# Reshaping a nanobody against NlpE

Our target is the copper resistance protein NlpE from Flavobacteriaceae.

Target sequence: MKKILVSALLICGFSSCAQELTCADFKTGEFLIPADSLNAQSFKVTRKDGQQIELDEKGDETLVDIKYKDDCNYILTYNENSKNLDELARYINASGGIRVEVLKIEGDTLTYSGVIENDSLRYEMPGKLVKLK

Starting nanobody, numbered sequentially along the chain: QVQLVESGGGLVQPGGSLRLSCAASGSDGMIYIMGWYRQAPGEQRESVASMFISGTGKYADSVKGRFTISRDNAKNTVALQMNSLKPEDTAVYYCHAKTYGKVGSTDYWGQGTQVTVSS

Here is the predicted structure of the unmutated complex.
Amino acid sequence: MKKILVSALLICGFSSCAQELTCADFKTGEFLIPADSLNAQSFKVTRKDGQQIELDEKGDETLVDIKYKDDCNYILTYNENSKNLDELARYINASGGIRVEVLKIEGDTLTYSGVIENDSLRYEMPGKLVKLK
Amino acid sequence: QVQLVESGGGLVQPGGSLRLSCAASGSDGMIYIMGWYRQAPGEQRESVASMFISGTGKYADSVKGRFTISRDNAKNTVALQMNSLKPEDTAVYYCHAKTYGKVGSTDYWGQGTQVTVSS
Repeated sequence: MKKILVSALLICGFSSCAQELTCADFKTGEFLIPADSLNAQSFKVTRKDGQQIELDEKGDETLVDIKYKDDCNYILTYNENSKNLDELARYINASGGIRVEVLKIEGDTLTYSGVIENDSLRYEMPGKLVKLK
Repeated sequence: QVQLVESGGGLVQPGGSLRLSCAASGSDGMIYIMGWYRQAPGEQRESVASMFISGTGKYADSVKGRFTISRDNAKNTVALQMNSLKPEDTAVYYCHAKTYGKVGSTDYWGQGTQVTVSS
């Protein structure tokens, strides 16, 4: 009996099933962190094999490691071999990295909360990750 | 946006002391560097002292041992204690802040406060 897969014929309505992305769809691929009214720069992001390569508008790359707790919760740390590793990146790594929680997904856009936290501070920043095709 | 407001400038005799203060208002990033630059007439703006959010301070060679930078991360304030002032320290002093946000970092500057060291 194929209730789920028979329901896939009836439930998936074919086009309707293709419209909704999940957290898993944002673990591999190419994405954009868009500029907004507060920050004029955007980043192109490539995710593969537990790594994130961030490309800024000047063409500079930053290598980031991703450790998933689950599909929607993960920790970003700057890779120690990244050519753009600076004092801020080292401070963030020493704080345990950026703890990311996915808040919602609407269309091709994932909204997240990133947290940097240690004994001296807690900083929370929202952001968006747009899946590119 | 972050706005920086300096205070504490003024006229002082050589050998005297001044304390500059700067408060950041606005909230749209983590301010991970606060510091002070200065510019004398006809000169380039130069770094005087800066403090990273961890408490690490850096100083220009010309002010080491005379100036002390301090920072209160909870209030987003930075202060510069200037001792043993010299005529060469005469300049407009600018508060500087560097923020980290979702798409990188941004530099913010105060309007400046005049420090004049003259007998």

All the structures and binding effects here are model predictions, so please don't take them as experimental findings.

## Step 1: G29L, Y32L and F52A

We begin with G29L and Y32L in CDR1 and F52A in CDR2. Gly29 grazes the target's Tyr123, Tyr32 rests on its Leu88, and Phe52 covers its helical Glu87, Leu88 and Tyr91.

The model suggests that these replacements loosen binding, so we keep the starting design. The variant cannot be placed reliably, which leaves no contacts to read. Removing both rings from the helix may be the cost, but we can't separate the replacements.

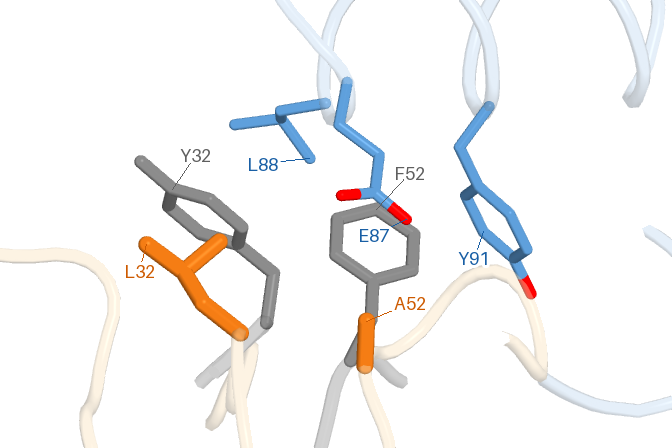
F52A and Y32L beside target Glu87, Leu88 and Tyr91, with old side chains gray, new ones orange and target residues blue. Here and below, any dashes link polar atoms that lie close in one sampled model; the text counts only contacts that most of the models share.

## Step 2: S54R, T56L and Y100R

Next come S54R and T56L in CDR2, with Y100R in CDR3. Ser54 meets the target's Tyr91, and Thr56 brushes its Glu87. Tyr100 hydrogen-bonds to target Tyr78 and sits among Leu88, Ile92, Ile116 and Met125.

The predicted call is far worse, and we drop all three. Again the pose is uncertain. A charged arginine in that greasy pocket is a plausible culprit, though it isn't tested alone.

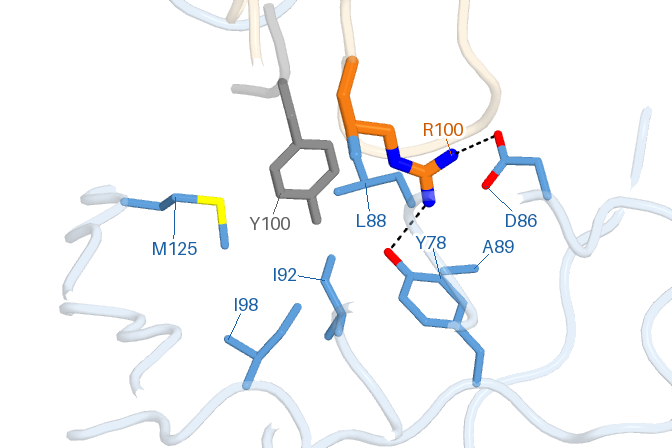
Y100R among target Tyr78, Leu88, Ile92, Ile98 and Met125.

## Step 3: V103P

Now take V103P. In CDR3, Val103 lies against the target's Asn39, Gln41 and Phe43.

When we examine predicted binding, the result is a gain, and this becomes the best design so far. Pro103 sits against target Ile33 and Phe43, while the binder's Lys102 switches its salt bridge from target Asp36 to Glu54. Proline probably suits this nonpolar patch and may steady the loop.

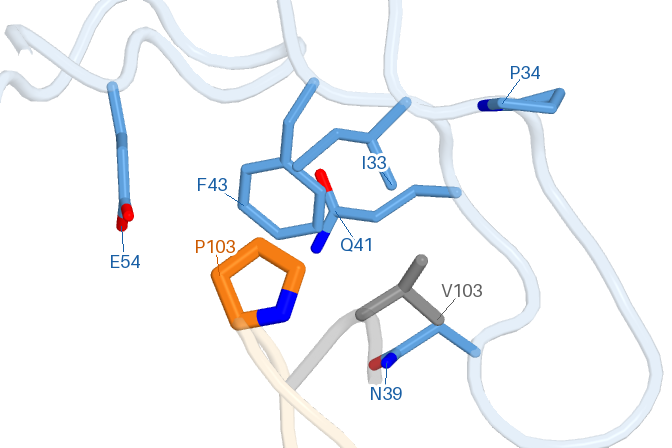
V103P near target Ile33, Asn39, Gln41, Phe43 and Glu54.

## Step 4: T106P

Further along CDR3 we have T106P. Thr106 hydrogen-bonds to the backbone of target Leu38.

The modeled complex suggests weaker binding than the best design so far, so threonine stays. Pro106 makes no lasting contact, and Lys102 loses its bridge to target Glu54. Proline cannot donate a hydrogen bond, and its rigidity may also shift the loop.

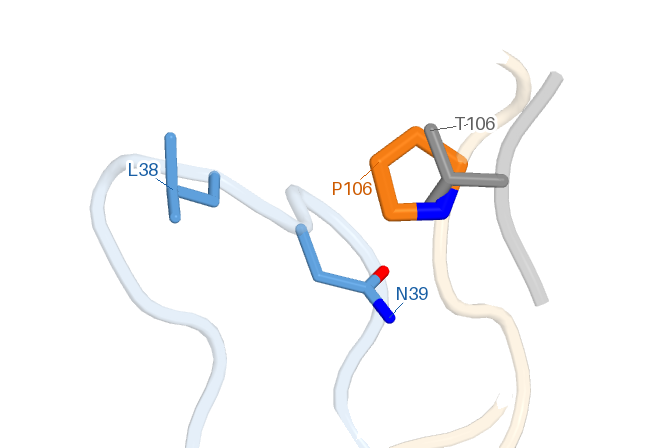
T106P beside target Leu38 and Asn39.

## Step 5: D28I, P103N and T106I

This step combines D28I, P103N and T106I. Asp28 and Thr106 both contact the target's Leu38, while Pro103 meets its Ile33 and Phe43.

Our computed call is worse, and nothing carries forward. Ile28 loses steady contact, Asn103 hydrogen-bonds to the backbone of target Pro34 and Gln41, and Ile106 touches target Asn39. The binder's Lys102 returns to Asp36, and its Met30 leaves Ile116. The new hydrogen bonds may not repay the lost nonpolar contact.

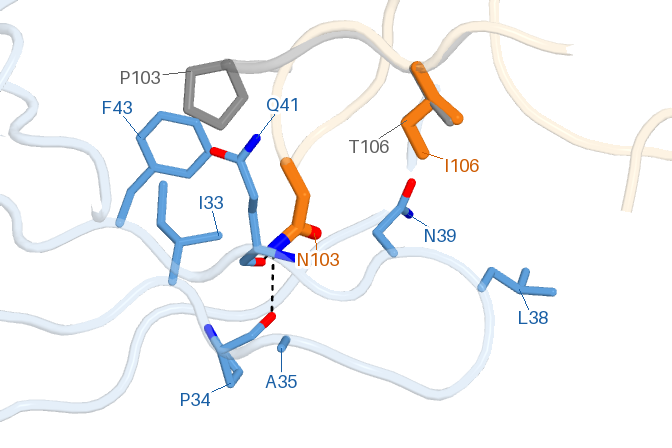
P103N and T106I near target Ile33, Pro34, Leu38, Asn39, Gln41 and Phe43, with the old binder laid onto the new pose.

## Step 6: D28G, G101L and G104A

Consider D28G, G101L and G104A together. Asp28 leans on target Leu38, and both CDR3 glycines make backbone hydrogen bonds to target Asn39.

For predicted binding, the result is a large gain, and we carry all three forward. Leu101 keeps its backbone bond and reaches the target's Leu38 and Met125. Ala104 meets Asn39 and Phe43, Lys102 adds Leu76, and Gly28 only skims Leu38. Filling space beside hydrophobic target residues probably helps, though the credit belongs to the set.

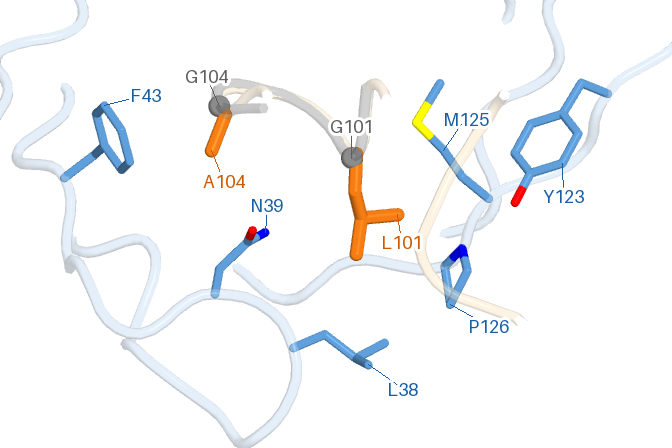
G101L and G104A near target Leu38, Asn39, Phe43 and Met125.

## Step 7: G29D

Back in CDR1, we have G29D. Gly29 now makes a backbone hydrogen bond to the target's Tyr123.

The model suggests that aspartate loosens binding, so we keep glycine. Asp29 hardly reaches Tyr123, and the binder's Met30 trades target Ile116 for Tyr91. Perhaps a side chain here disturbs the close backbone approach that glycine allows.

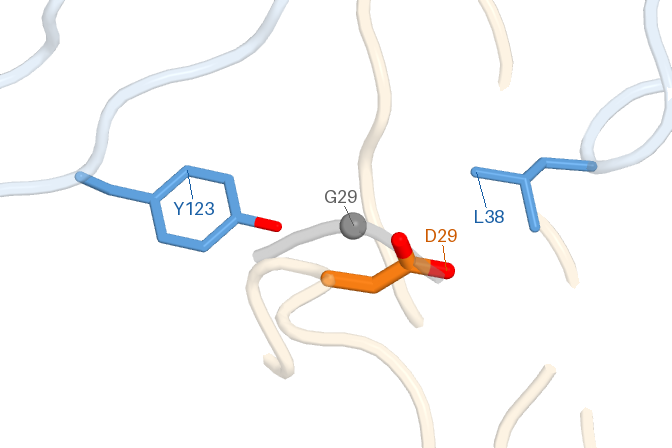
G29D beside target Leu38 and Tyr123.

## Step 8: Y100F

Y100F removes just a hydroxyl, the group through which the binder's Tyr100 can hydrogen-bond to target Tyr78. Its ring lies in the hydrophobic pocket.

The predicted call is essentially no difference, and tyrosine stays. Phe100 loses the hydrogen bond but retains target Leu88, Ile92, Ile116 and Met125. We can infer that the ring does most of the work.

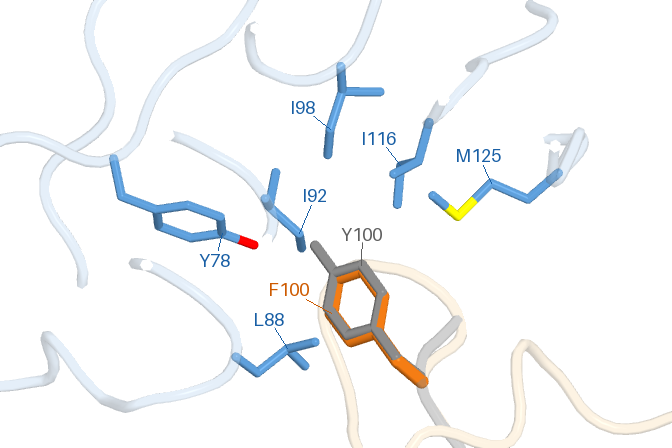
Y100F among target Tyr78, Leu88, Ile92, Ile98, Ile116 and Met125.

## Step 9: Y32F, Y100P and T106I

Here we have Y32F, Y100P and T106I. Tyr32 touches target Leu88, Tyr100 occupies the pocket, and Thr106 by now only grazes target Leu38 and Asn39.

In predicted binding, the result is a large loss, and we discard the set. Phe32 adds the target's Tyr91, Leu121 and Tyr123, Ile106 meets Asn39, and the binder's Lys58 gains a salt bridge to Glu87. But Pro100 retains only Leu88 and Ile116, and the binder's Gly29, Met30 and Ile53 each lose a contact. Gains around the pocket apparently cannot offset underfilling it.

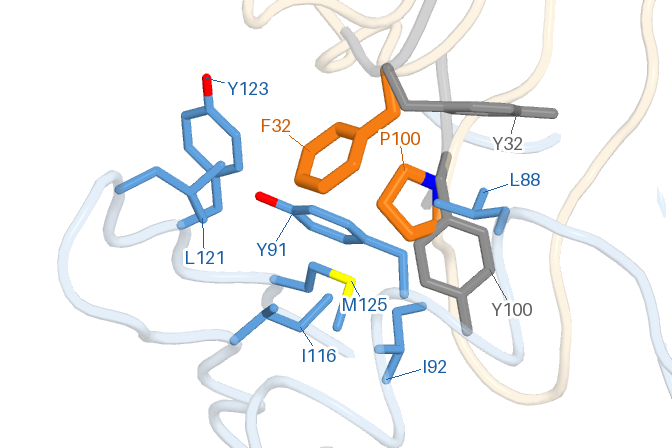
Y100P and Y32F near target Leu88, Tyr91, Ile92, Ile116, Tyr123 and Met125.

## Step 10: S27G, S54Y and A104G

Next are S27G, S54Y and A104G. Ser27 brushes the target's Leu38, Ser54 meets its Tyr91, and Ala104 rests against its Asn39 and Phe43.

The modeled complex suggests much looser binding, so none is kept. Tyr54 holds Tyr91 and adds a hydrogen bond to the backbone of target Ser120, but both new glycines make little or no contact. The binder's Met30, Ile53 and Leu101 lose target Ile116, Leu121 and Met125, respectively. That scattered hydrophobic loss may explain the drop.

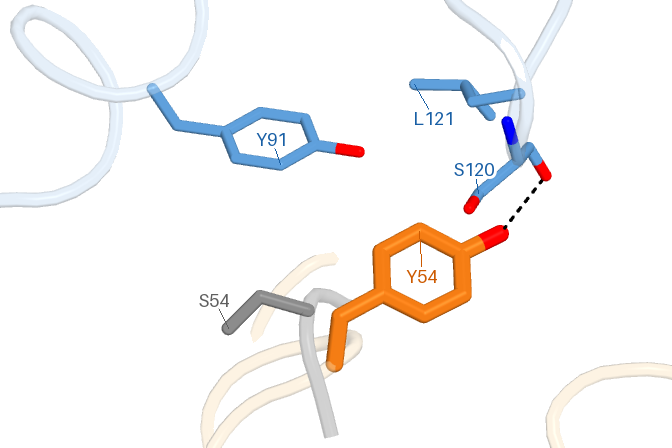
S54Y beside target Tyr91, Ser120 and Leu121.

## Step 11: K102Y

Now look at K102Y. Lys102 forms a salt bridge with the target's Glu54 and runs along its Leu76, Ile98 and Met125.

The computed call is better, making this the best design so far. Tyr102 keeps those neighbors, adds target Ile33 and Tyr112, and hydrogen-bonds to target Gln52 and Glu54. The ring likely fills this largely hydrophobic site more fully, while the hydroxyl satisfies its polar edge.

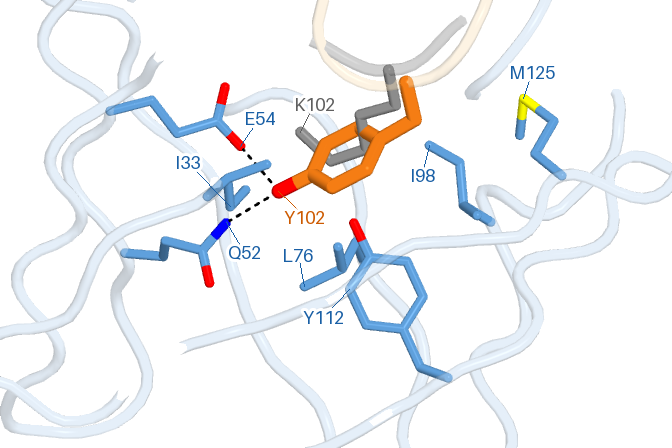
K102Y among target Ile33, Gln52, Glu54, Leu76, Ile98, Tyr112 and Met125.

## Step 12: Y100T

Then comes Y100T. The binder's Tyr100 still bonds to target Tyr78, and its pocket contacts now include Ile98.

When we examine predicted binding, the result is a loss, so tyrosine remains. Thr100 reaches only target Leu88, and the neighboring Tyr102 loses target Ile33 and Tyr112. Threonine seems too small for the pocket, and one ring may help position the other.

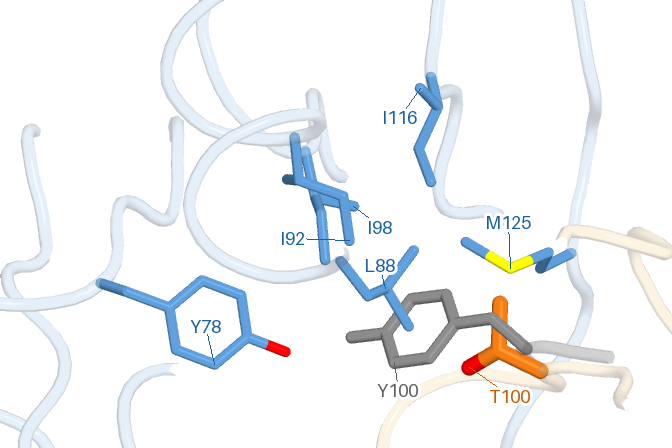
Y100T among target Tyr78, Leu88, Ile92, Ile98, Ile116 and Met125.

## Step 13: Y100M, L101P and Y102V

Y100M, L101P and Y102V change consecutive CDR3 residues. The tyrosines occupy their respective sites, and Leu101 contacts the target's Leu38, Asn39 and Met125.

The model suggests far weaker binding, and we keep none of them. No trustworthy pose emerges. Losing both rings while constraining the backbone between them may simply remove the anchor.

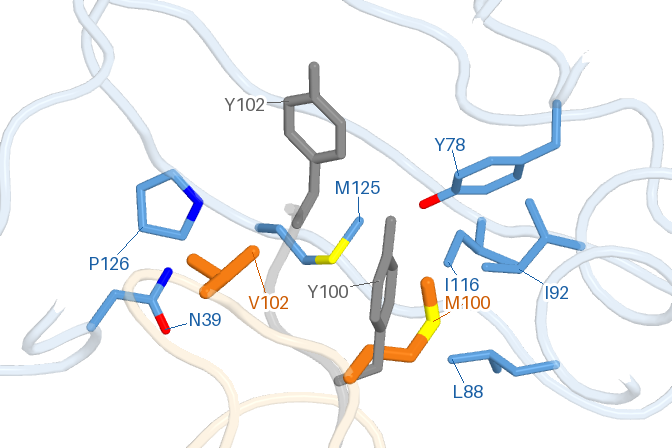
Y102V and Y100M near target Tyr78, Leu88, Ile92, Ile116 and Met125, with the variant laid onto the earlier design's pose.

## Step 14: F52I

In CDR2 we have F52I, at the phenylalanine covering target Glu87, Leu88 and Tyr91.

The predicted call is worse, so phenylalanine stays. Ile52 merely brushes Glu87, although the binder's Tyr32 picks up target Tyr91. Being hydrophobic seems insufficient here, and the helix probably favors a broad, flat ring.

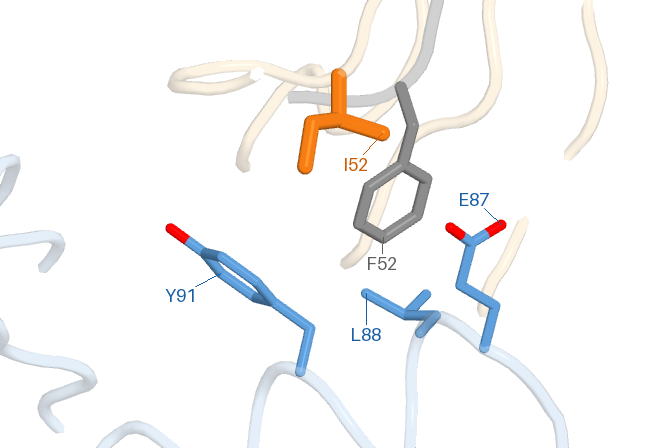
F52I beside target Glu87, Leu88 and Tyr91.

## Step 15: G29Y, L101I and Y102I

Take G29Y, L101I and Y102I. Gly29 bonds to target Tyr123, Leu101 spans target Leu38, Asn39 and Met125, and Tyr102 reaches target Gln52 and Glu54.

For predicted binding, the result is a loss against the best design so far, and we drop the set. Tyr29 loses the backbone bond. Ile101 keeps its own but misses Met125, while Ile102 touches target Ile98, Gly114 and Met125 without hydrogen bonds. Any of these losses could contribute.

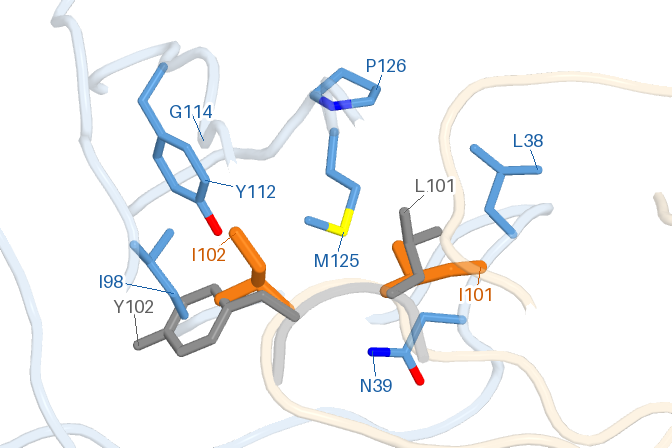
Y102I and L101I near target Leu38, Asn39, Ile98, Tyr112, Gly114 and Met125.

## The resulting design

The overall best comes from step 11 and carries D28G, G101L, K102Y, V103P and G104A. It is predicted to bind far better than the start, with a confidently modeled interface.

Final sequence: QVQLVESGGGLVQPGGSLRLSCAASGSGGMIYIMGWYRQAPGEQRESVASMFISGTGKYADSVKGRFTISRDNAKNTVALQMNSLKPEDTAVYYCHAKTYLYPASTDYWGQGTQVTVSS

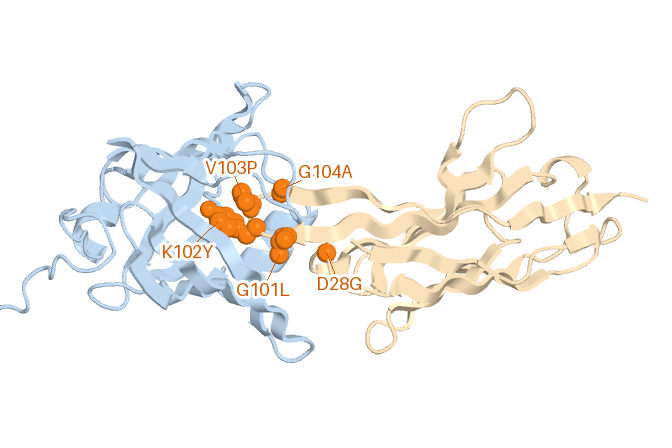
The whole final complex, with the target pale blue, the binder pale orange and side chains that differ from the start as orange spheres.

## What this target wants

The predictions favor a CDR3 anchored by aromatic rings. Binder position 100 wants tyrosine or phenylalanine in the pocket formed by target Leu88, Ile92, Ile116 and Met125. Position 102 favors tyrosine, combining hydrophobic contact with hydrogen bonds to target Gln52 and Glu54. Around them, the models favor proline at 103 and, as part of a set, leucine at 101 and alanine at 104, covering the target's Ile33, Leu38 and Phe43.

Outside CDR3, they favor phenylalanine at 52 against the helix and glycine at 29 beside target Tyr123, with the binder's Met30, Tyr32 and Ile53 adding nonpolar contact. They argue against shrinking the rings at 52 and 100, putting proline at 106, or trading hydrophobic contact for peripheral polar bonds.